Start with a tryptophan. It sits on a helix of our target, a PBS lyase from Clostridia, with basic residues on one side and an acidic loop on the other. Facing it is a minibinder of 71 residues.

Here is the target: MVRTTKEEIITLLEKRDFDRLAALVTEKKANMKYLYRLLYDTESLLRWRAIEGVGAAADRLAAEDPEAVRIILRKLLWSINDESGGIGWSAPECIGEIIYRRPDMFPEFASIILSYADEEILRRGVVWAAGRIARARPALVQKALPGLTVFLDDPDPVVRGYTLRLLDITGTTPGMDRLRPLLDDQSAVPVYANGILEKTTVAALAARVAARESRS

And here is the starting binder: MKLPDEWSDSLKAFALLKAFKKELRENSPNGMTLEEFFAQQGTPFNFPLDMDDEEFDRIFKKFVEIIKKVL

The two are predicted to dock like this:
């Protein structure tokens, strides 16, 4: 076999073989660097699969060494504050994925990452992470929900879309007066789910929330 | 600034760093960056995410001590 470890990890991400990828990282923690290097690739399917891969690797590490994962979480938080090159990294989404997989082990990281929503450049990732965490444990985002709900008015349609997903996941009803203008908003929203990156619209996501309000 | 009681010293340090970054950007007489500030303290601030975990943790603990003394 002549394949490098980097090439093997990319192949595993393309196949969505997260079990084998997590095994490579637990065999040698330094292999995590190959996932981190893919986080700089903005807007790509491979970036999203690397985010999921970080979560899968951290999940397996947590079984034997939760402190190793806390170091990873602190490194991700550090990278958010790095003024020389932290912008564009997927640290909020990675933190969200790690908490999603182990909500009982790392709950304190949910409240701190959600506090970064006031940073415009991070907002997409933070609101996405809130939705991811809420899918496992809505209680971890509950206190932040009122402050996050204001982003239904955000100028970025992706932020509006991810906020609508968060409200749908948590069963939060913002009221039809708030939803009505969003029901006509055809702006594109890329959603990573089930290993694929699909495009939907703000309107489609708003319709899901509106349907829930009708039943309540 | 009120910080959640359930946060460790490490998490509280991140919240203080976020607030301090804003203060340095807006109010420093010289317009100092976080990188410049921590360089004066002898603590590198900008280093690759893929650095060794034990080395990161050692430097991070030093960073927490600096934040506790300064902020």
């Amino acid at each position: 076999m002549v394949r490098t470890t980097k090439e093997e990890i990319i192949t595993l991400l393309e196949k969505r073989d997260f079990d084998r990828l997590a095994a490579l990282v637990t065999e040698k923690k330094a292999n995590m660097k190959y996932l981190y290097r893919l986080l700089y690739d903005t807007e790509s399917l491979l970036r999203w699969r690397a985010i999921e891969g970080v979560g899968a690797a951290a999940d397996r590490l947590a079984a034997e060494d939760p402190e190793a994962v806390r170091i990873i979480l602190r490194k991700l938080l550090w990278s958010i504050n790095d003024e020389s090159g932290g912008i564009g990294w997927s640290a909020p989404e990675c933190i969200g994925e790690i908490i999603y997989r182990r909500p009982d082990m790392f709950p304190e990281f949910a409240s701190i990452i959600l506090s970064y929503a006031d940073e415009e450049i991070l907002r997409r990732g933070v609101v996405w992470a809130a939705g991811r965490i809420a899918r496992a444990r809505p209680a971890l985002v509950q206190k932040a929900l009122p402050g996050l709900t204001v982003f239904l008015d955000d100028p970025d349609p992706v932020v509006r879309g991810y906020t609508l997903r968060l409200l749908d996941i948590t069963g939060t009803t913002p009221g039809m007066d708030r939803l009505r203008p969003l029901l006509d908003d055809q702006s594109a929203v890329p959603v990573y789910a089930n290993g694929i990156l699909e495009k939907t619209t703000v309107a489609a996501l708003a319709a899901r929330v509106a349907a829930r309000e009708s039943r309540s | 600034m009120k910080l959640p009681d359930e946060w460790s010293d490490s998490l509280k340090a991140f919240a203080l760093l976020k607030a301090f970054k804003k203060e340095l950007r807006e109010n420093s007489p010289n317009g100092m960056t976080l990188e410049e500030f921590f360089a004066q303290q002898g603590t590198p601030f900008n280093f690759p995410l893929d650095m060794d975990d034990e080395e990161f943790d050692r430097i991070f603990k030093k960073f927490v001590e600096i934040i506790k003394k300064v902020l």

Every interface we discuss is a computer model, and every effect on binding is predicted from those models, not measured.

That tryptophan is the target's Trp78, and the binder surrounds it with Phe14, Phe45, Phe47, Phe56, Phe60 and Phe63. The binder's first helix also reaches toward the target's Glu108 and Phe109, while aspartates on its third helix pair with the target's Arg74 and Lys75. We compare each variant with the incumbent, the best design so far.

We begin with L11Q+K21E, both in the first helix, and the pair is predicted to be helpful. Leu11 lay against the target's Glu108 and Phe109; glutamine stays with Glu108, meets Ile112 and hydrogen-bonds to Ser111. Lys21 touched the target's Glu83, whereas glutamate finds no lasting partner. Nearby, the binder's Trp7 lets go, while its Ser8 and Ser10 engage, the latter hydrogen-bonding to the target's Arg74. Glutamine plausibly suits this partly polar patch, but this variant cannot separate the replacements. Both go into the new incumbent.

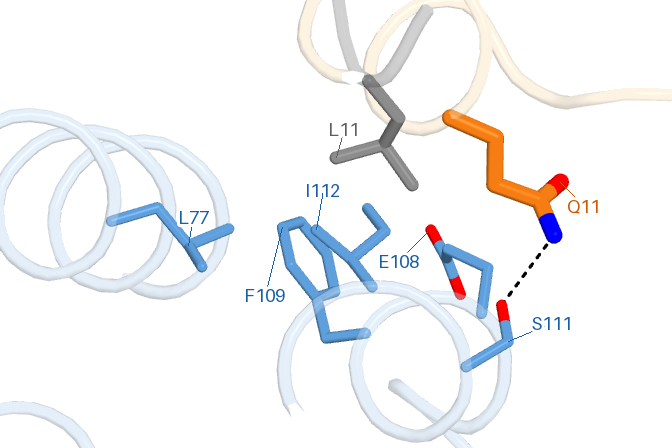
L11Q among the target's Leu77, Glu108, Phe109, Ser111 and Ile112, with the old side chain gray, the new one orange and target residues blue. In every panel, a dashed line is a polar contact in that particular model; the text follows the consensus of the predictions, so the two can differ.

With L49A+F56I, predicted binding is essentially unchanged. Leu49, in the loop before the third helix, nestled among the target's Tyr36, Lys75, Leu76, Ser79 and Ile87, and alanine holds none of them. In the third helix, Phe56 covered the target's Arg74, Lys75 and Trp78, while isoleucine reaches only Lys75. The binder's Asp50 and Met51 lose their grip too. The contacts do not explain why so much loss costs so little. The incumbent stays.

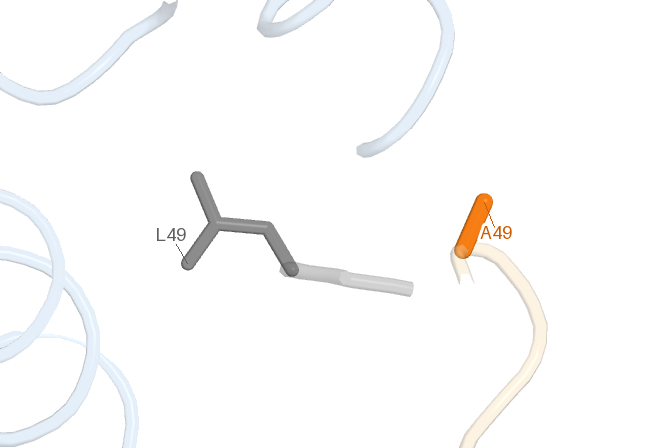
L49A, with the old binder overlaid on the new pose and no target residue near enough to draw.

N46D+L49F, both in that loop, is predicted to be harmless. Asn46 only grazed the target's Asp82 and Glu83, and aspartate makes no consistent contact. Phenylalanine at 49 keeps the target's Tyr36, Ser79 and Ile87 but gives up Lys75 and Leu76, and the binder's Phe45 loses its backbone hydrogen bond to the target's Trp78. There seems to be room for a ring but no reward, and neither replacement is kept.

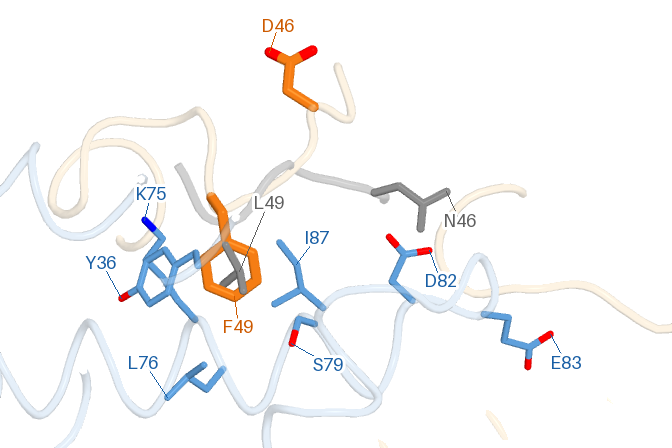
L49F and N46D with the target's Tyr36, Lys75, Leu76, Ser79, Asp82, Glu83 and Ile87.

F38D, in the second helix, is expected to leave affinity about where it is. Neither side chain engages the target persistently, which probably explains why such a drastic chemical change passes. Elsewhere, the binder's Asp50 slips off the target's Lys33. We keep Phe38.

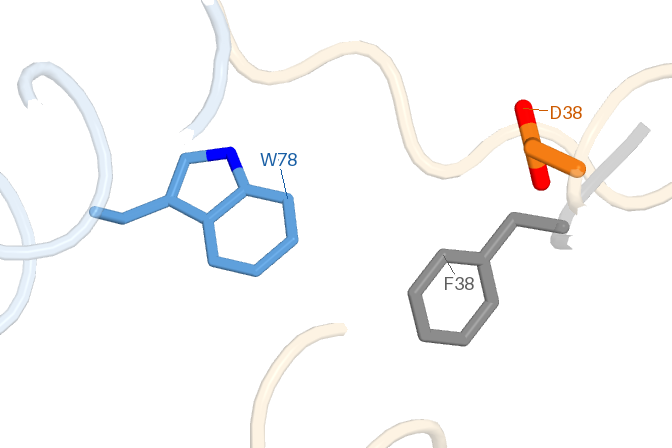
F38D, shown with the target's Trp78.

Back in the first helix, L17F is predicted to be harmless. Leucine rested against the target's Trp78 and Asn81; phenylalanine touches just Trp78. Another ring beside the tryptophan apparently adds nothing overall, so leucine remains.

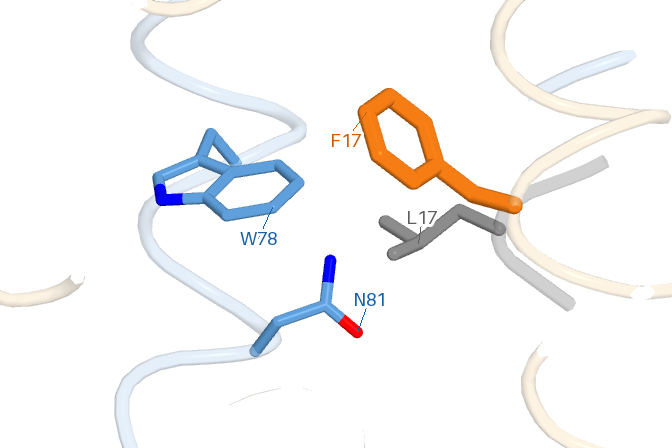
L17F beside the target's Trp78 and Asn81.

Now take S10W+N46E, which is expected to reduce affinity sharply. In the first helix, Ser10 fitted against the target's Arg74 and Phe109 and hydrogen-bonded to the arginine, while the binder's Asn46 skimmed the acidic loop. This variant cannot be placed reliably on the target, so we have no new contacts to read. Tryptophan may be too bulky, or glutamate may be repelled, although aspartate at 46 was tolerated. We cannot assign the blame, and both are dropped.

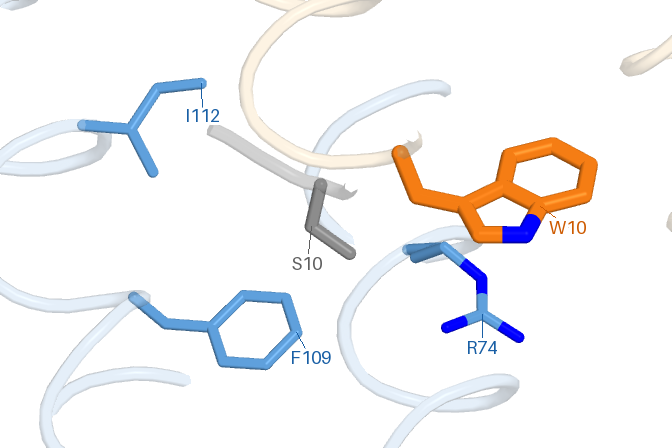
S10W with the target's Arg74, Phe109 and Ile112.

With L17A, predicted binding is reduced. Alanine still touches the target's Trp78 but no longer reaches Asn81, and the backbone hydrogen bond from the binder's Phe45 to Trp78 disappears. Each of those losses was tolerated in an earlier variant, so the likelier explanation is size: leucine and phenylalanine both offer the tryptophan more nonpolar surface than a methyl group can. Leu17 stays.

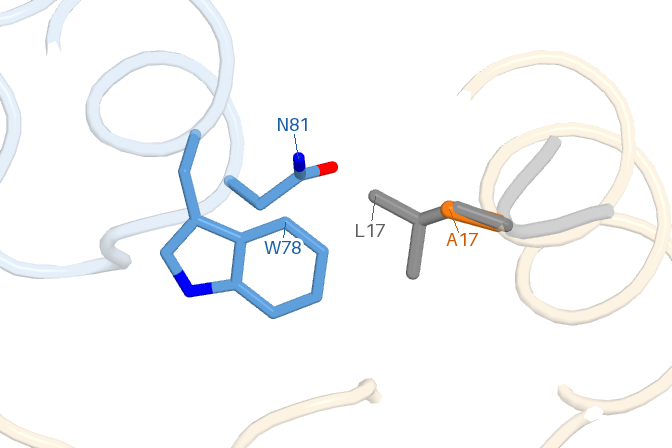
L17A beside the target's Trp78 and Asn81.

T33Y, in the loop leading into the second helix, is predicted to be harmless. Threonine leaned on the target's Glu83, and tyrosine settles on nothing. The binder's Phe45 also loses its hydrogen bond to the target's Trp78 and its contact with Asn81. These interactions seem dispensable here, and the incumbent stands.

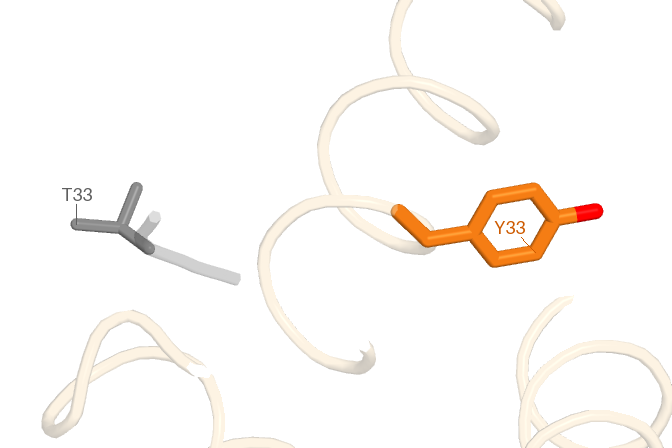
T33Y, with the old binder superimposed on the new pose and no target residue within drawing distance.

E21K, which restores the starting lysine in the first helix, is expected to enhance affinity. Where glutamate had no partner, lysine forms a salt bridge with the target's Glu83 and hydrogen-bonds to both the side chain and backbone of Asn81. A positive hydrogen-bond donor plausibly suits the edge of an acidic loop better than another acid does. The binder's Leu49 also picks up the target's Tyr40, while its Phe45 loosens. Lysine goes forward, and we can infer that our first variant owed its advantage to Gln11.

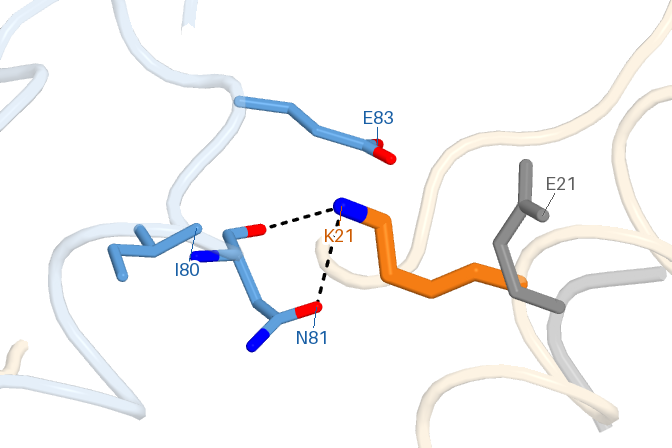
E21K near the target's Ile80, Asn81 and Glu83.

For D57E, in the third helix, predicted binding is about the same. Either acid touches the target's Ile71, pairs with Arg74 and sits near the like-charged Glu67. A few contacts shift elsewhere, including a lost salt bridge between the binder's Asp50 and the target's Arg37. The extra length seems to buy nothing, so we retain aspartate.

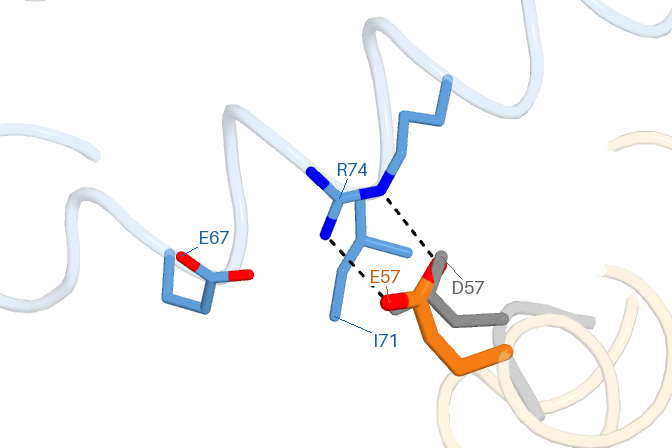
D57E among the target's Glu67, Ile71 and Arg74.

Further along that helix, F63N is predicted to be helpful. Asparagine touches the target's Trp78, as phenylalanine did. Around it, the binder's Phe14 gains contact with Trp78, and its Phe45 recovers the backbone hydrogen bond to Trp78 and the contact with Asn81. In exchange, the binder's Lys21 loses a hydrogen bond to Asn81, and its Leu49 leaves Tyr40. Perhaps a smaller residue lets the remaining rings settle around the tryptophan. Asn63 joins the incumbent.

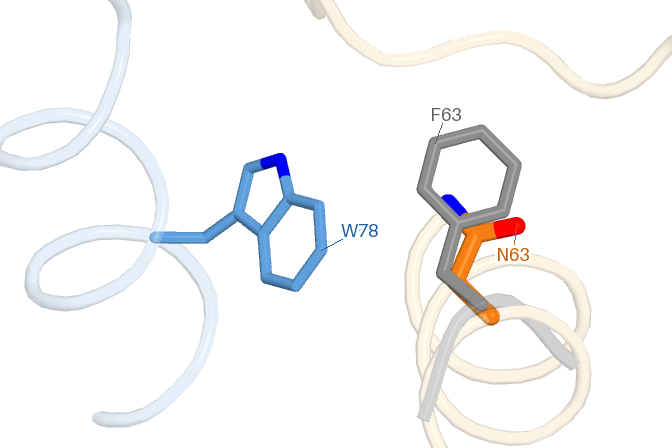
F63N next to the target's Trp78.

With F47L, in the loop before the third helix, predicted binding is improved. Both side chains lie against the target's Trp78, so the differences are elsewhere. The binder's Lys21 regains its hydrogen bond to the target's Asn81, and the binder's Leu34 and Leu49 meet the target's Glu83 and Ser79, respectively. Glu83, however, loses its salt bridges to the binder's Lys21 and Arg25. Leucine may let the loop seat more comfortably, though these mixed changes do not establish that. We carry it forward.

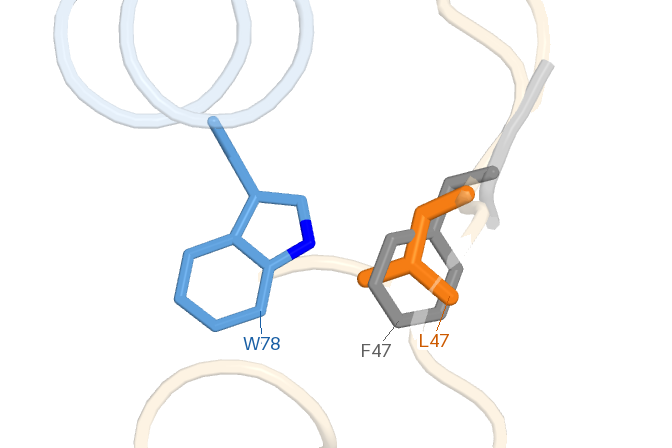
F47L next to the target's Trp78.

E35H, in the second helix, is predicted to be harmless. Both residues hydrogen-bond to the target's Glu83 through their backbone, which presumably makes the side chain a minor matter. Glu35 stays.

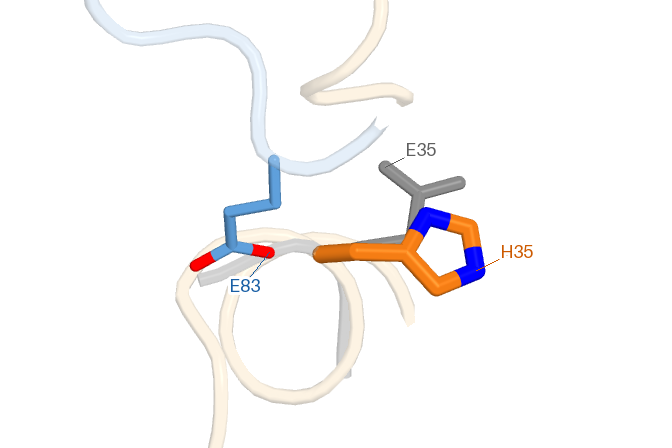
E35H with the target's Glu83.

The loop pair N46D+M51Y is expected to have little effect on affinity. In this incumbent, Asn46 touches the target's Asp82 and hydrogen-bonds to the backbone of Glu83; aspartate trades that for a like charge near Asp82. Tyrosine at 51 preserves methionine's backbone hydrogen bond to the target's Lys75. The trade at 46 looks unfavorable, and the contacts leave its tolerance unexplained. Neither replacement is adopted.

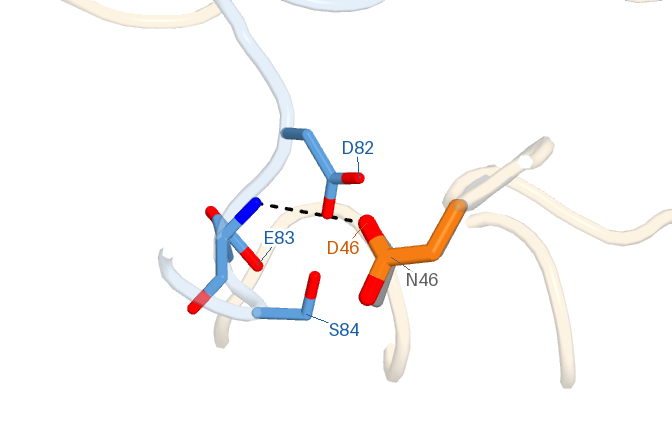
N46D near the target's Asp82, Glu83 and Ser84.

In the first helix, Q11K leaves predicted binding roughly unchanged. Lysine keeps glutamine's hydrogen bond to the target's Ser111 and its contact with Ile112, but not the contact with Glu108. Either long hydrogen-bond donor seems to serve, and glutamine remains.

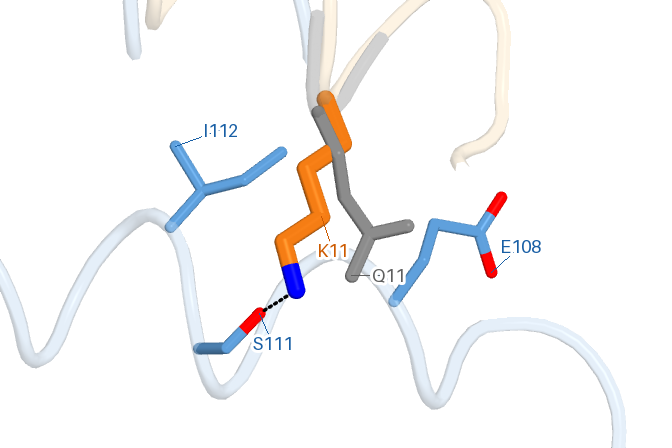
Q11K among the target's Glu108, Ser111 and Ile112.

The best design overall is therefore the start plus L11Q+F47L+F63N. Its predicted binding is greatly improved over the starting binder's, and its interface is modelled with confidence.

Here is its sequence: MKLPDEWSDSQKAFALLKAFKKELRENSPNGMTLEEFFAQQGTPFNLPLDMDDEEFDRIFKKNVEIIKKVL

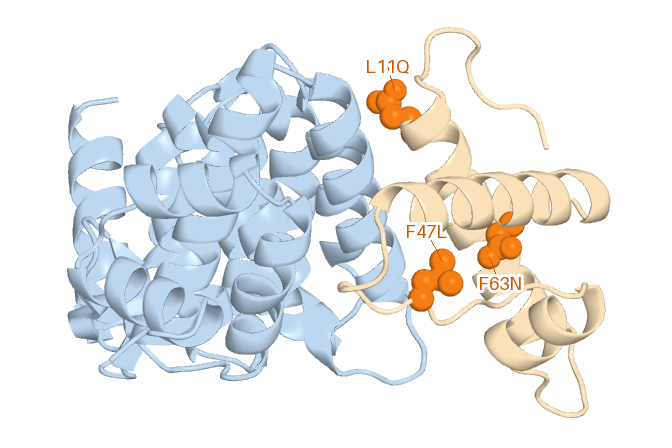
The whole final complex, with the target pale blue, the binder pale orange and the side chains from L11Q+F47L+F63N as orange spheres.

So what does this target want? The predictions favor a snug, mostly nonpolar enclosure for its Trp78, built from the binder's Phe14, Phe45, Phe56 and Phe60, a substantial hydrophobic side chain at 17, and leucine at 47 and asparagine at 63 in preference to further rings. They favor a long hydrogen-bond donor at binder position 11, facing the target's Ser111, and lysine at 21, facing the target's Asn81 and acidic loop. In the model, the binder's Asp50, Asp53, Glu54 and Asp57 pair with the target's basic residues, though no variant tests removing those charges. Binder positions 33, 35, 38 and 49 tolerate the replacements tried. The predictions argue against alanine at 17, glutamate at 21 and, most strongly, tryptophan at 10 combined with glutamate at 46.